# Antibody Fv designs against a bacterial DUF1810 domain-containing protein

Target sequence: MWYEKIYMVDYKLQRFLDAQQGVYNQALAEVKNGKKYSHWIWYIFPQLKGLGMSYNSQYYGICGKEEAEAYLAHPILGVRLREITTVFLQLKGKTAVDVFGGLDAMKVLSCMTLFNEVASDDLFQKVIDLYFQGRLDETTKKILNKY

Starting Fv, with heavy and light chains each numbered sequentially: VH: DVQLQESGPSLVKPSQTLSLTCSVTGDSIIRQFYSWIRKFPGNRLEYMGFVLSKGRYFYNPSLKSRISITRDTSKNQYYLDLNSVTTEDTATYYCANTSPDYWGQGTLVTVSA VL: DIVLTQSPATLSVTPGNSVSLSCRASQSVSNYLHWYQQKSHESPRLLIKYASERVSGIPSRFSGSGSGTDFTLSINSVETEDFGMYFCQQVVTLLITFGGGTKLEIK

The two are predicted to dock like this:
Amino acid sequence: MWYEKIYMVDYKLQRFLDAQQGVYNQALAEVKNGKKYSHWIWYIFPQLKGLGMSYNSQYYGICGKEEAEAYLAHPILGVRLREITTVFLQLKGKTAVDVFGGLDAMKVLSCMTLFNEVASDDLFQKVIDLYFQGRLDETTKKILNKY
Amino acid sequence: DVQLQESGPSLVKPSQTLSLTCSVTGDSIIRQFYSWIRKFPGNRLEYMGFVLSKGRYFYNPSLKSRISITRDTSKNQYYLDLNSVTTEDTATYYCANTSPDYWGQGTLVTVSA
Amino acid sequence: DIVLTQSPATLSVTPGNSVSLSCRASQSVSNYLHWYQQKSHESPRLLIKYASERVSGIPSRFSGSGSGTDFTLSINSVETEDFGMYFCQQVVTLLITFGGGTKLEIK
Repeated sequence: MWYEKIYMVDYKLQRFLDAQQGVYNQALAEVKNGKKYSHWIWYIFPQLKGLGMSYNSQYYGICGKEEAEAYLAHPILGVRLREITTVFLQLKGKTAVDVFGGLDAMKVLSCMTLFNEVASDDLFQKVIDLYFQGRLDETTKKILNKY
Repeated sequence: DVQLQESGPSLVKPSQTLSLTCSVTGDSIIRQFYSWIRKFPGNRLEYMGFVLSKGRYFYNPSLKSRISITRDTSKNQYYLDLNSVTTEDTATYYCANTSPDYWGQGTLVTVSA
Repeated sequence: DIVLTQSPATLSVTPGNSVSLSCRASQSVSNYLHWYQQKSHESPRLLIKYASERVSGIPSRFSGSGSGTDFTLSINSVETEDFGMYFCQQVVTLLITFGGGTKLEIK
């Protein structure tokens, strides 16, 4: 398959690294135990910018496909996102709402939809299929198609 | 058990292209990605860049116009091409994963007339 | 670029004594700093990740501390196999950068 060569900009992802310091292991443990109790959704399951109005939705919003690609290529952030997504995928007897609550489950769907667009593997699609009946976040898709 | 081995010429003339191969065993380069790093005389380490699937790449800005990193998934190999070399490119060249916590043994390349 | 400054450049130590190696970052890297050892004729070996997490199989005499801009690698009771180069590395940016290294020599 022929691909256009695409240079990756070194996006300033430090906002995610800083927010995750001291929090990521707690988030991973909560998901592994099947229930989110702490407030970390924006910088553990990042979403496309423009989906929410809160400070956190704007500050931690991913600007587009290029930043999402940089996030997945990042040796810390990409590894963490794949790890916690895999742990979520492996839970038994839980719905996304059981684990995250209604609003945060939709943020997880938005995150999976975004990163599925830029991933070379099917991890994020597997989560969409298992927990969301294969239904994408259409708002995320619409915004990505404008860029 | 992942193993990385660099290969290529040990001597390159100025203005030529330095070309190296990284052979990966014990892992698939479809699932895990690899980068090039070099160590100059005097022990300075320089991260050179990586390539991912779908033509995605990142190169150190100091090398961007001269460097190309490619891969062949059927051979499980990564490649480094560095154009228009000078004696300042004399270094030991390593391939490594992107973290990087796995390193090859390194290959010394001398650029000399 | 995030510049990492290691000091001292060379550290001479009698086996059995303890040492500390310094790495200072030009801007905060939080705890996203790793330490490597490189012995003569070998590839770099990861010792410490995330400033303080010892990698499996690394002797307990190695420890790391610090956060933000100031980091320390400590080696308690240096053994003869510990001499070589030590590098710090940040992983905040896609452009990974390394410190200039500290040479640990036995004397």

All structures and outcomes here are computed predictions, with no affinity measured.

Candidate 1. With light Ser30→Thr and light Leu94→Gln, predicted binding is far weaker than for the starting design, which stays the current lead. Ser30 in CDR-L1 hydrogen-bonds to target Asp18. Leu94 in CDR-L3 lies against target Asp10, Ala70 and His74, with a backbone hydrogen bond to Asp10. The variant cannot be placed reliably. Polar glutamine may fill the leucine's niche poorly, but either swap could be responsible.

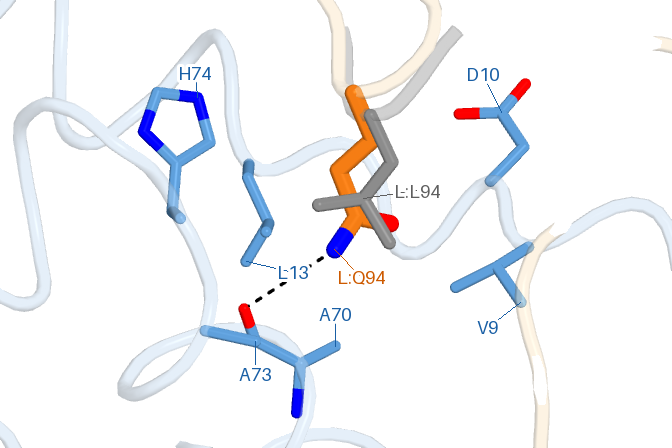
Light Leu94→Gln near target Asp10, Ala70 and His74, with the old side chain gray, the new one orange and target residues blue. Throughout, dashed lines are the polar contacts of just the one model drawn; a bond that most other predictions lack is treated as absent in the text.

Candidate 2. Light Tyr32→Gln and light Val91→Ala are predicted to impair binding severely and are dropped. Tyr32 in CDR-L1 rests against target Leu17, Ile76 and Arg80, hydrogen-bonding to Arg80 and the Leu17 backbone. Val91 in CDR-L3 also touches Ile76. Both replacements are smaller, so lost hydrophobic cover around Ile76 may explain why no dependable pose emerges.

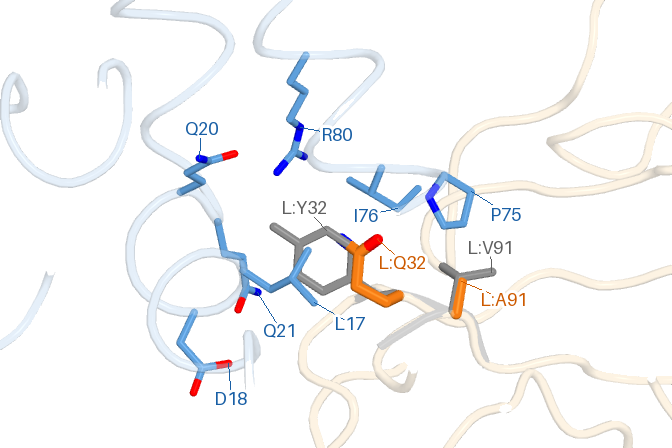
Light Tyr32→Gln and Val91→Ala, overlaid on the earlier pose beside target Leu17, Ile76 and Arg80.

Candidate 3. Heavy Tyr57→Phe leaves predicted binding about the same and is not kept. In CDR-H2, the tyrosine only grazes target Ile6. The phenylalanine contacts target Lys5, Ile6 and Tyr7 and forms backbone-to-backbone hydrogen bonds with Ile6 and Met8. This closer approach to the target's N-terminal segment brings no evident benefit.

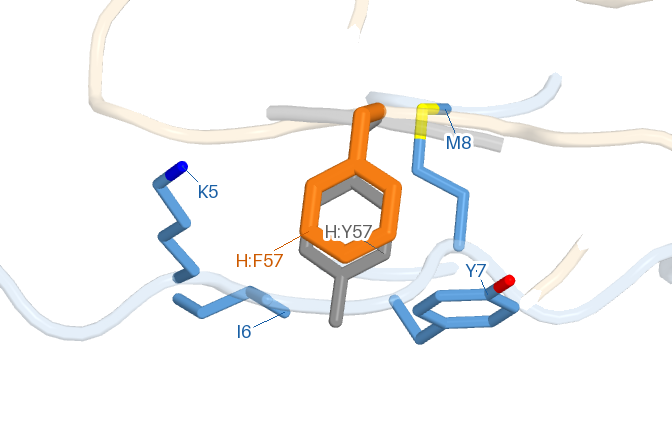
Heavy Tyr57→Phe beside target Lys5, Ile6, Tyr7 and Met8.

Candidate 4. Light Tyr32→Asp with light Val91→Thr gives much weaker predicted binding, so the current lead stands. The variant's placement is uncertain. Aspartate could in principle pair with target Arg80, but it lacks the ring that covers target Leu17 and Ile76. Threonine keeps valine's shape while adding polarity next to Ile76. Together they probably suit this hydrophobic patch poorly.

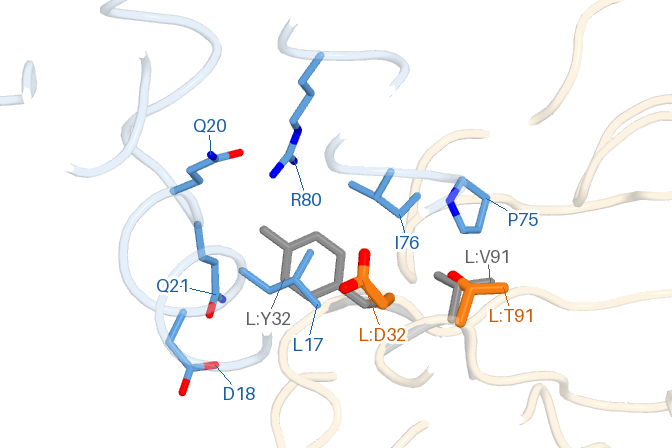
Light Tyr32→Asp and Val91→Thr, superposed on the earlier pose near target Leu17, Ile76 and Arg80.

Candidate 5. Heavy Phe33→Val and light Val55→Ile are predicted to improve binding, and this becomes the current lead. Phe33 in CDR-H1 has no consistent target contact, whereas the smaller valine settles against target Ala73. Light position 55 in CDR-L2 makes no lasting contact either way, and light Val92 loses touch with target Gln14. A closer fit at Ala73 is plausible, though neither swap is tested alone.

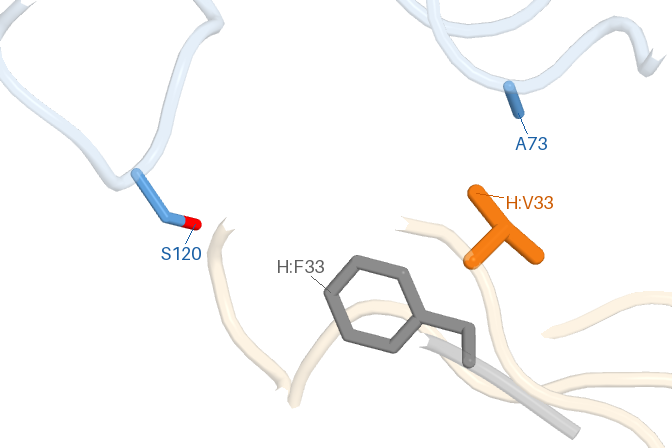
Heavy Phe33→Val with target Ala73 and Ser120.

Candidate 6. After heavy Ile30→Thr, predicted binding is essentially unchanged, and the swap is set aside. The CDR-H1 isoleucine touches target Ser120 and Asp121, while threonine reaches only Ser120. This polar target loop apparently does not need the larger hydrophobic side chain.

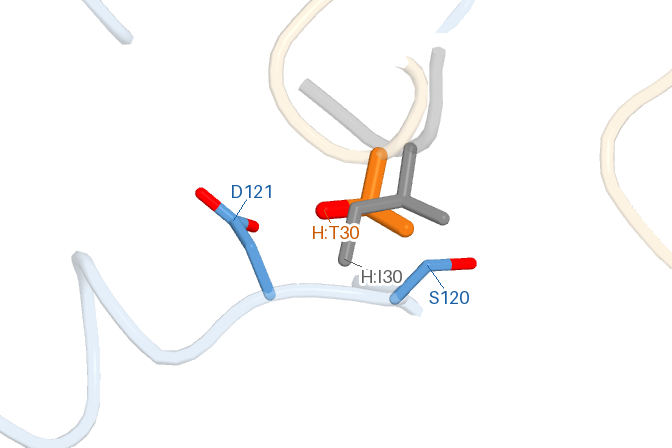
Heavy Ile30→Thr next to target Ser120 and Asp121.

Candidate 7. Combining heavy Ile30→Thr, heavy Tyr57→Phe and light Val91→Leu makes predicted binding stronger, and all three enter the current lead. Thr30 again touches only target Ser120. Phe57 rests on target Tyr3, which the tyrosine merely brushes. Leu91 keeps valine's contacts with target Pro75 and Ile76 and shows a backbone hydrogen bond to target His74. The heavy swaps were neutral individually, which points toward leucine's longer reach, but a combined effect is also possible.

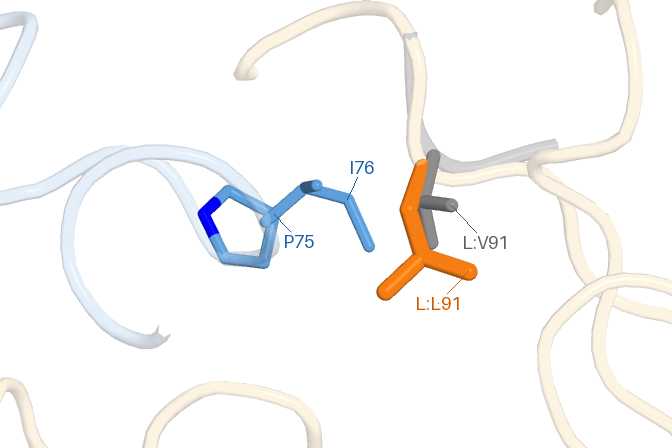
Light Val91→Leu beside target Pro75 and Ile76.

Candidate 8. Heavy Thr30→Phe, heavy Tyr59→Trp and light Leu91→Phe sharply weaken predicted binding and are discarded. In the current lead, Thr30 meets target Ser120, Tyr59 in CDR-H2 skims target Tyr3, and Leu91 fits against target Pro75 and Ile76. Each swap adds bulk, so crowding may be why the model finds no convincing arrangement, although where it would arise is unclear.

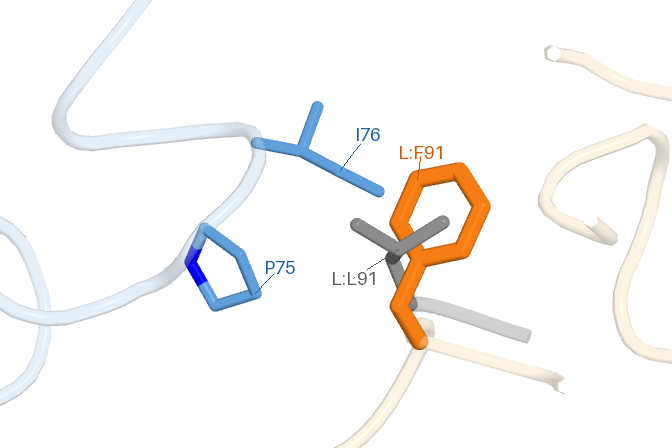
Light Leu91→Phe with target Pro75 and Ile76.

Candidate 9. With heavy Leu52→Tyr and light Leu91→Val, predicted binding is weaker, and neither swap is kept. Tyr52 in CDR-H2 retains leucine's contact with target Ala73 and adds target Leu72, while the shorter Val91 holds target Ile76 but loses Pro75. Light Ile96 also leaves Pro75, and heavy Arg56 leaves target Trp2. Light Ser30 gains a hydrogen bond to target Asp18, evidently too little to compensate.

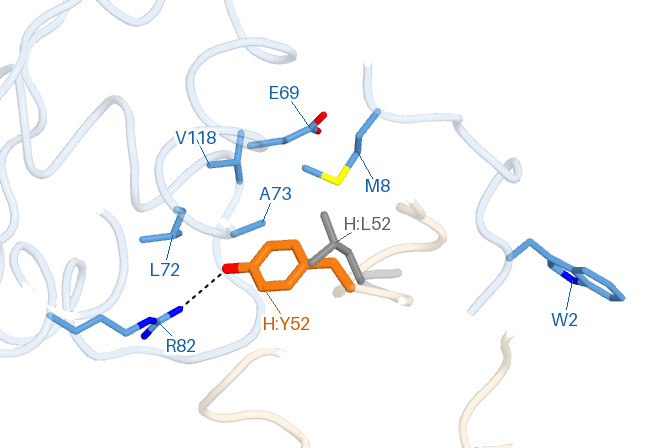
Heavy Leu52→Tyr among target Glu69, Leu72, Ala73 and Val118.

Candidate 10. Heavy Leu52→Tyr alone is predicted to impair binding, leaving the current lead in place. Tyrosine keeps target Ala73, adds target Glu69 and hydrogen-bonds to the backbone of target Val118, while heavy Pro61 picks up target Tyr7. These gains do not explain the decline, though the ring may fit less comfortably than leucine. This swap could account for candidate 9 without any effect from light position 91.

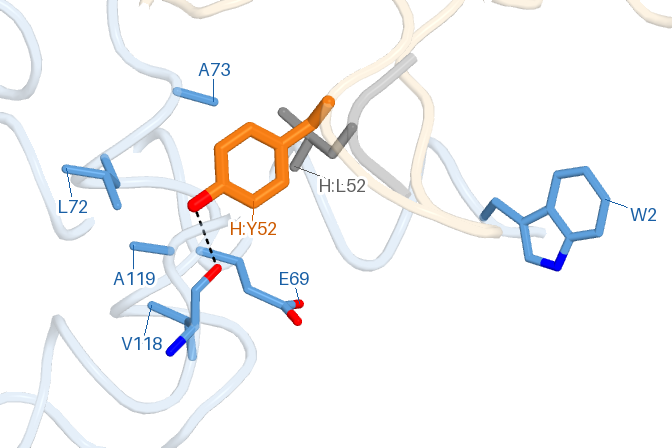
Heavy Leu52→Tyr near target Glu69, Ala73 and Val118.

Candidate 11. Predicted binding is stronger with heavy Phe57→Gln and heavy Ser99→Pro, which form the new current lead. Phe57's contact with target Tyr3 gives way to a glancing approach by glutamine to Trp2 and Tyr3. Ser99 in CDR-H3 brushes target Pro75 and Val79, whereas proline makes no persistent contact. Heavy Pro61 gains target Tyr7. The contacts hardly explain the improvement; proline might stiffen the loop, but its effect is not isolated.

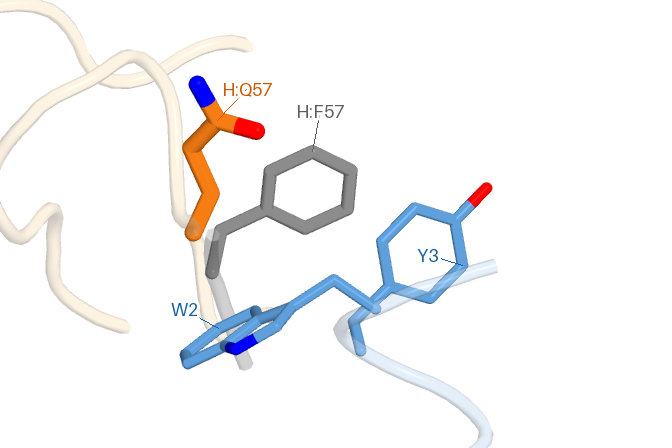
Heavy Phe57→Gln beside target Trp2 and Tyr3.

Candidate 12. Heavy Phe58→Lys plus light Leu91→Ile makes predicted binding far weaker, and both are dropped. No trustworthy pose results. Lysine puts a charge where the CDR-H2 ring lies against target Ile6 and Tyr7. Isoleucine branches closer to the backbone than leucine and may fit target Pro75 and Ile76 differently. Either could be the cause.

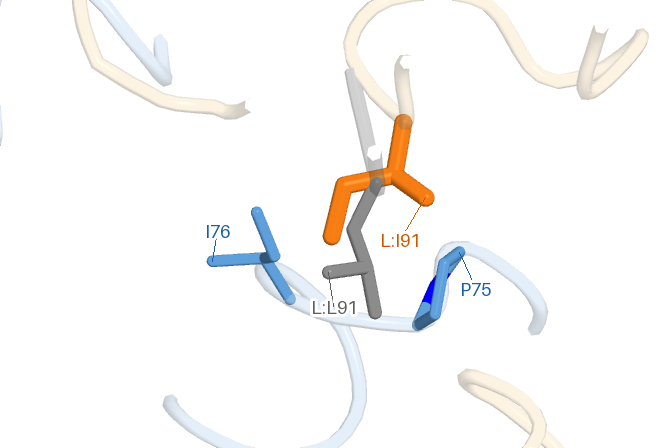
Light Leu91→Ile next to target Pro75 and Ile76.

Candidate 13. Heavy Thr30→Asp, light Tyr32→Phe and light Leu91→Phe are predicted to impair binding greatly, so the current lead holds. The variant has no well-defined placement. Phe32 keeps the ring but lacks the hydroxyl for hydrogen bonding to target Arg80 and the Leu17 backbone. Phe91 adds bulk at target Pro75 and Ile76, and Asp30 may bring negative charge near target Asp121. Their effects cannot be separated.

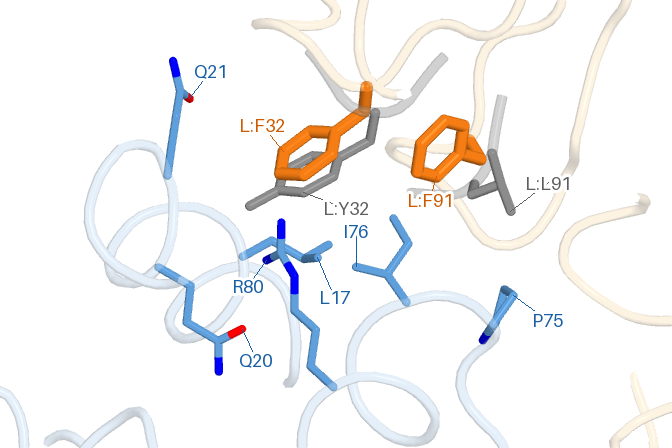
Light Tyr32→Phe and Leu91→Phe with target Leu17, Pro75, Ile76 and Arg80.

Candidate 14. Light Ile96→Thr strengthens predicted binding and becomes part of the current lead. Both residues touch target Pro75 from CDR-L3, and the contact changes are in the heavy chain. Thr30 gains a backbone hydrogen bond to target Ser120, Leu52 reaches target Glu69, and Arg56 reaches target Glu66. Leu52 and Arg56 leave target Trp2, and Phe58 leaves target Tyr7. The smaller threonine may let the Fv seat itself a little differently.

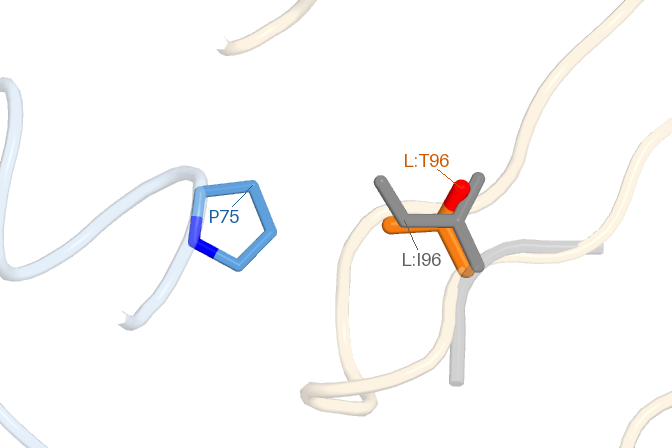
Light Ile96→Thr beside target Pro75.

Candidate 15. Heavy Ser53→Tyr, heavy Thr98→Tyr and light Leu94→Asn give far weaker predicted binding and are not kept. The pose shifts. Where CDR-H2 Ser53 only grazes target Val118 and Ser120, tyrosine contacts and hydrogen-bonds with target Leu72 and Ser120, and heavy Lys54 gains target Val118 and Ala119. However, Tyr98 in CDR-H3 keeps target Pro75 but loses Val79. Asn94 trades target Ala70, Ala73, His74 and the backbone bond to Asp10 for Met8 alone. Heavy Thr30, Arg31 and Phe50 lose contacts too. The new interactions seem to come at the expense of more useful ones.

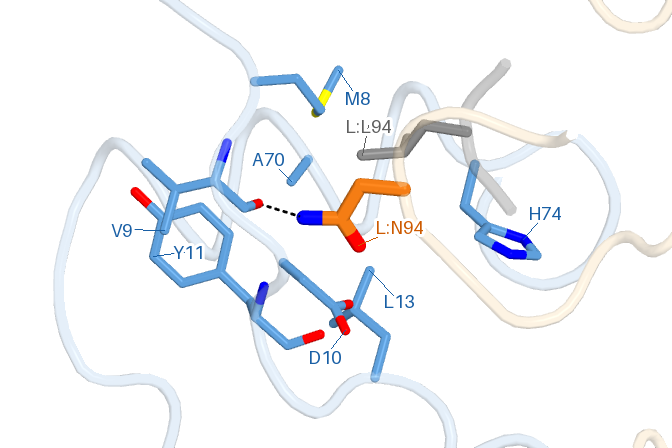
Light Leu94→Asn among target Met8, Asp10, Ala70 and His74.

Candidate 16. With light Tyr32→Asp and light Tyr50→Ser, predicted binding falls steeply, and the current lead is retained. Tyr50 in CDR-L2 shares target Ile76 and Arg80 with Tyr32. Replacing both rings with short polar side chains probably uncovers this patch, and the model cannot settle on a pose.

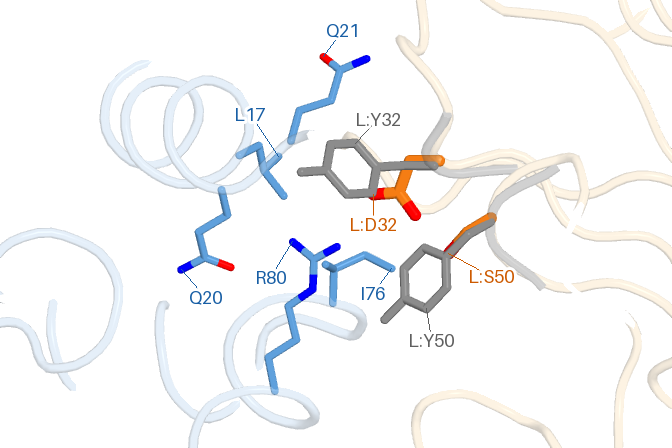
Light Tyr32→Asp and Tyr50→Ser, laid over the earlier pose near target Leu17, Ile76 and Arg80.

Candidate 17. Heavy Thr98→Gln and light Val92→Thr make little difference to predicted binding and are not adopted. Gln98 keeps target Pro75, loses target Val79 and adds a hydrogen bond to the backbone of target Ala73. Thr92 in CDR-L3 preserves the backbone bond to target His74 but gives up target Leu17. The polar gain may roughly offset the hydrophobic losses.

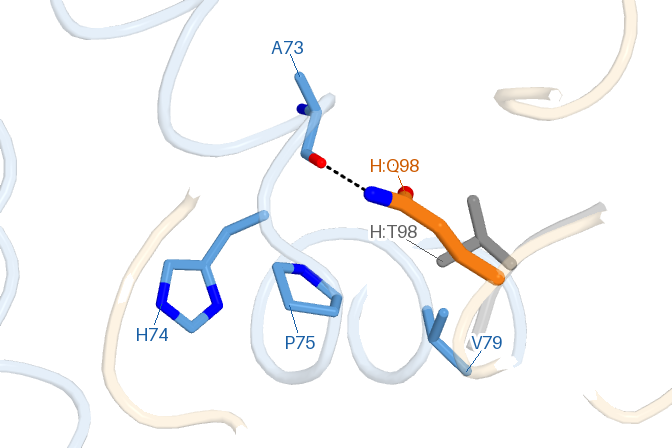
Heavy Thr98→Gln with target Ala73, His74, Pro75 and Val79.

The best design overall is candidate 14, with a confidently modelled interface and far stronger predicted binding than the start. It carries heavy Ile30→Thr, Phe33→Val, Tyr57→Gln and Ser99→Pro, and light Val55→Ile, Val91→Leu and Ile96→Thr.

Final sequence: VH: DVQLQESGPSLVKPSQTLSLTCSVTGDSITRQVYSWIRKFPGNRLEYMGFVLSKGRQFYNPSLKSRISITRDTSKNQYYLDLNSVTTEDTATYYCANTPPDYWGQGTLVTVSA VL: DIVLTQSPATLSVTPGNSVSLSCRASQSVSNYLHWYQQKSHESPRLLIKYASERISGIPSRFSGSGSGTDFTLSINSVETEDFGMYFCQQLVTLLTTFGGGTKLEIK

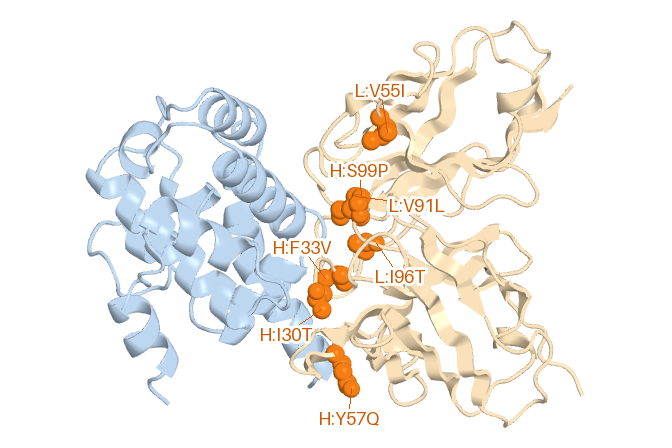
The final complex, with the target pale blue, the binder pale orange and side chains that differ from the start as orange spheres.

Against this target, the predictions favor close, largely hydrophobic cover of the stretch from Ala70 to Arg80, together with Leu17. Light Tyr32 and Tyr50 supply rings over target Ile76 and Arg80, with Tyr32 adding hydrogen bonds. Light Leu91, light Thr96 and heavy Thr98 surround target Pro75 with small or medium side chains. Heavy Val33, Phe50 and Leu52 and light Leu94 cover target Ala73. Around these, light positions 92 and 94 make backbone hydrogen bonds to target His74 and Asp10, heavy Thr30 meets target Ser120, and positively charged heavy Arg56 forms salt bridges with target Glu66 and Glu69. Heavy position 57 does not appear to need a ring.

The predictions disfavor tyrosine at heavy 52, the only swap shown to be harmful alone. Replacing light Tyr32, making light 94 polar and putting phenylalanine at light 91 each accompany large predicted losses repeatedly, though always alongside other swaps. Overall, they favor preserving this central fit over adding bulk to reach new contacts.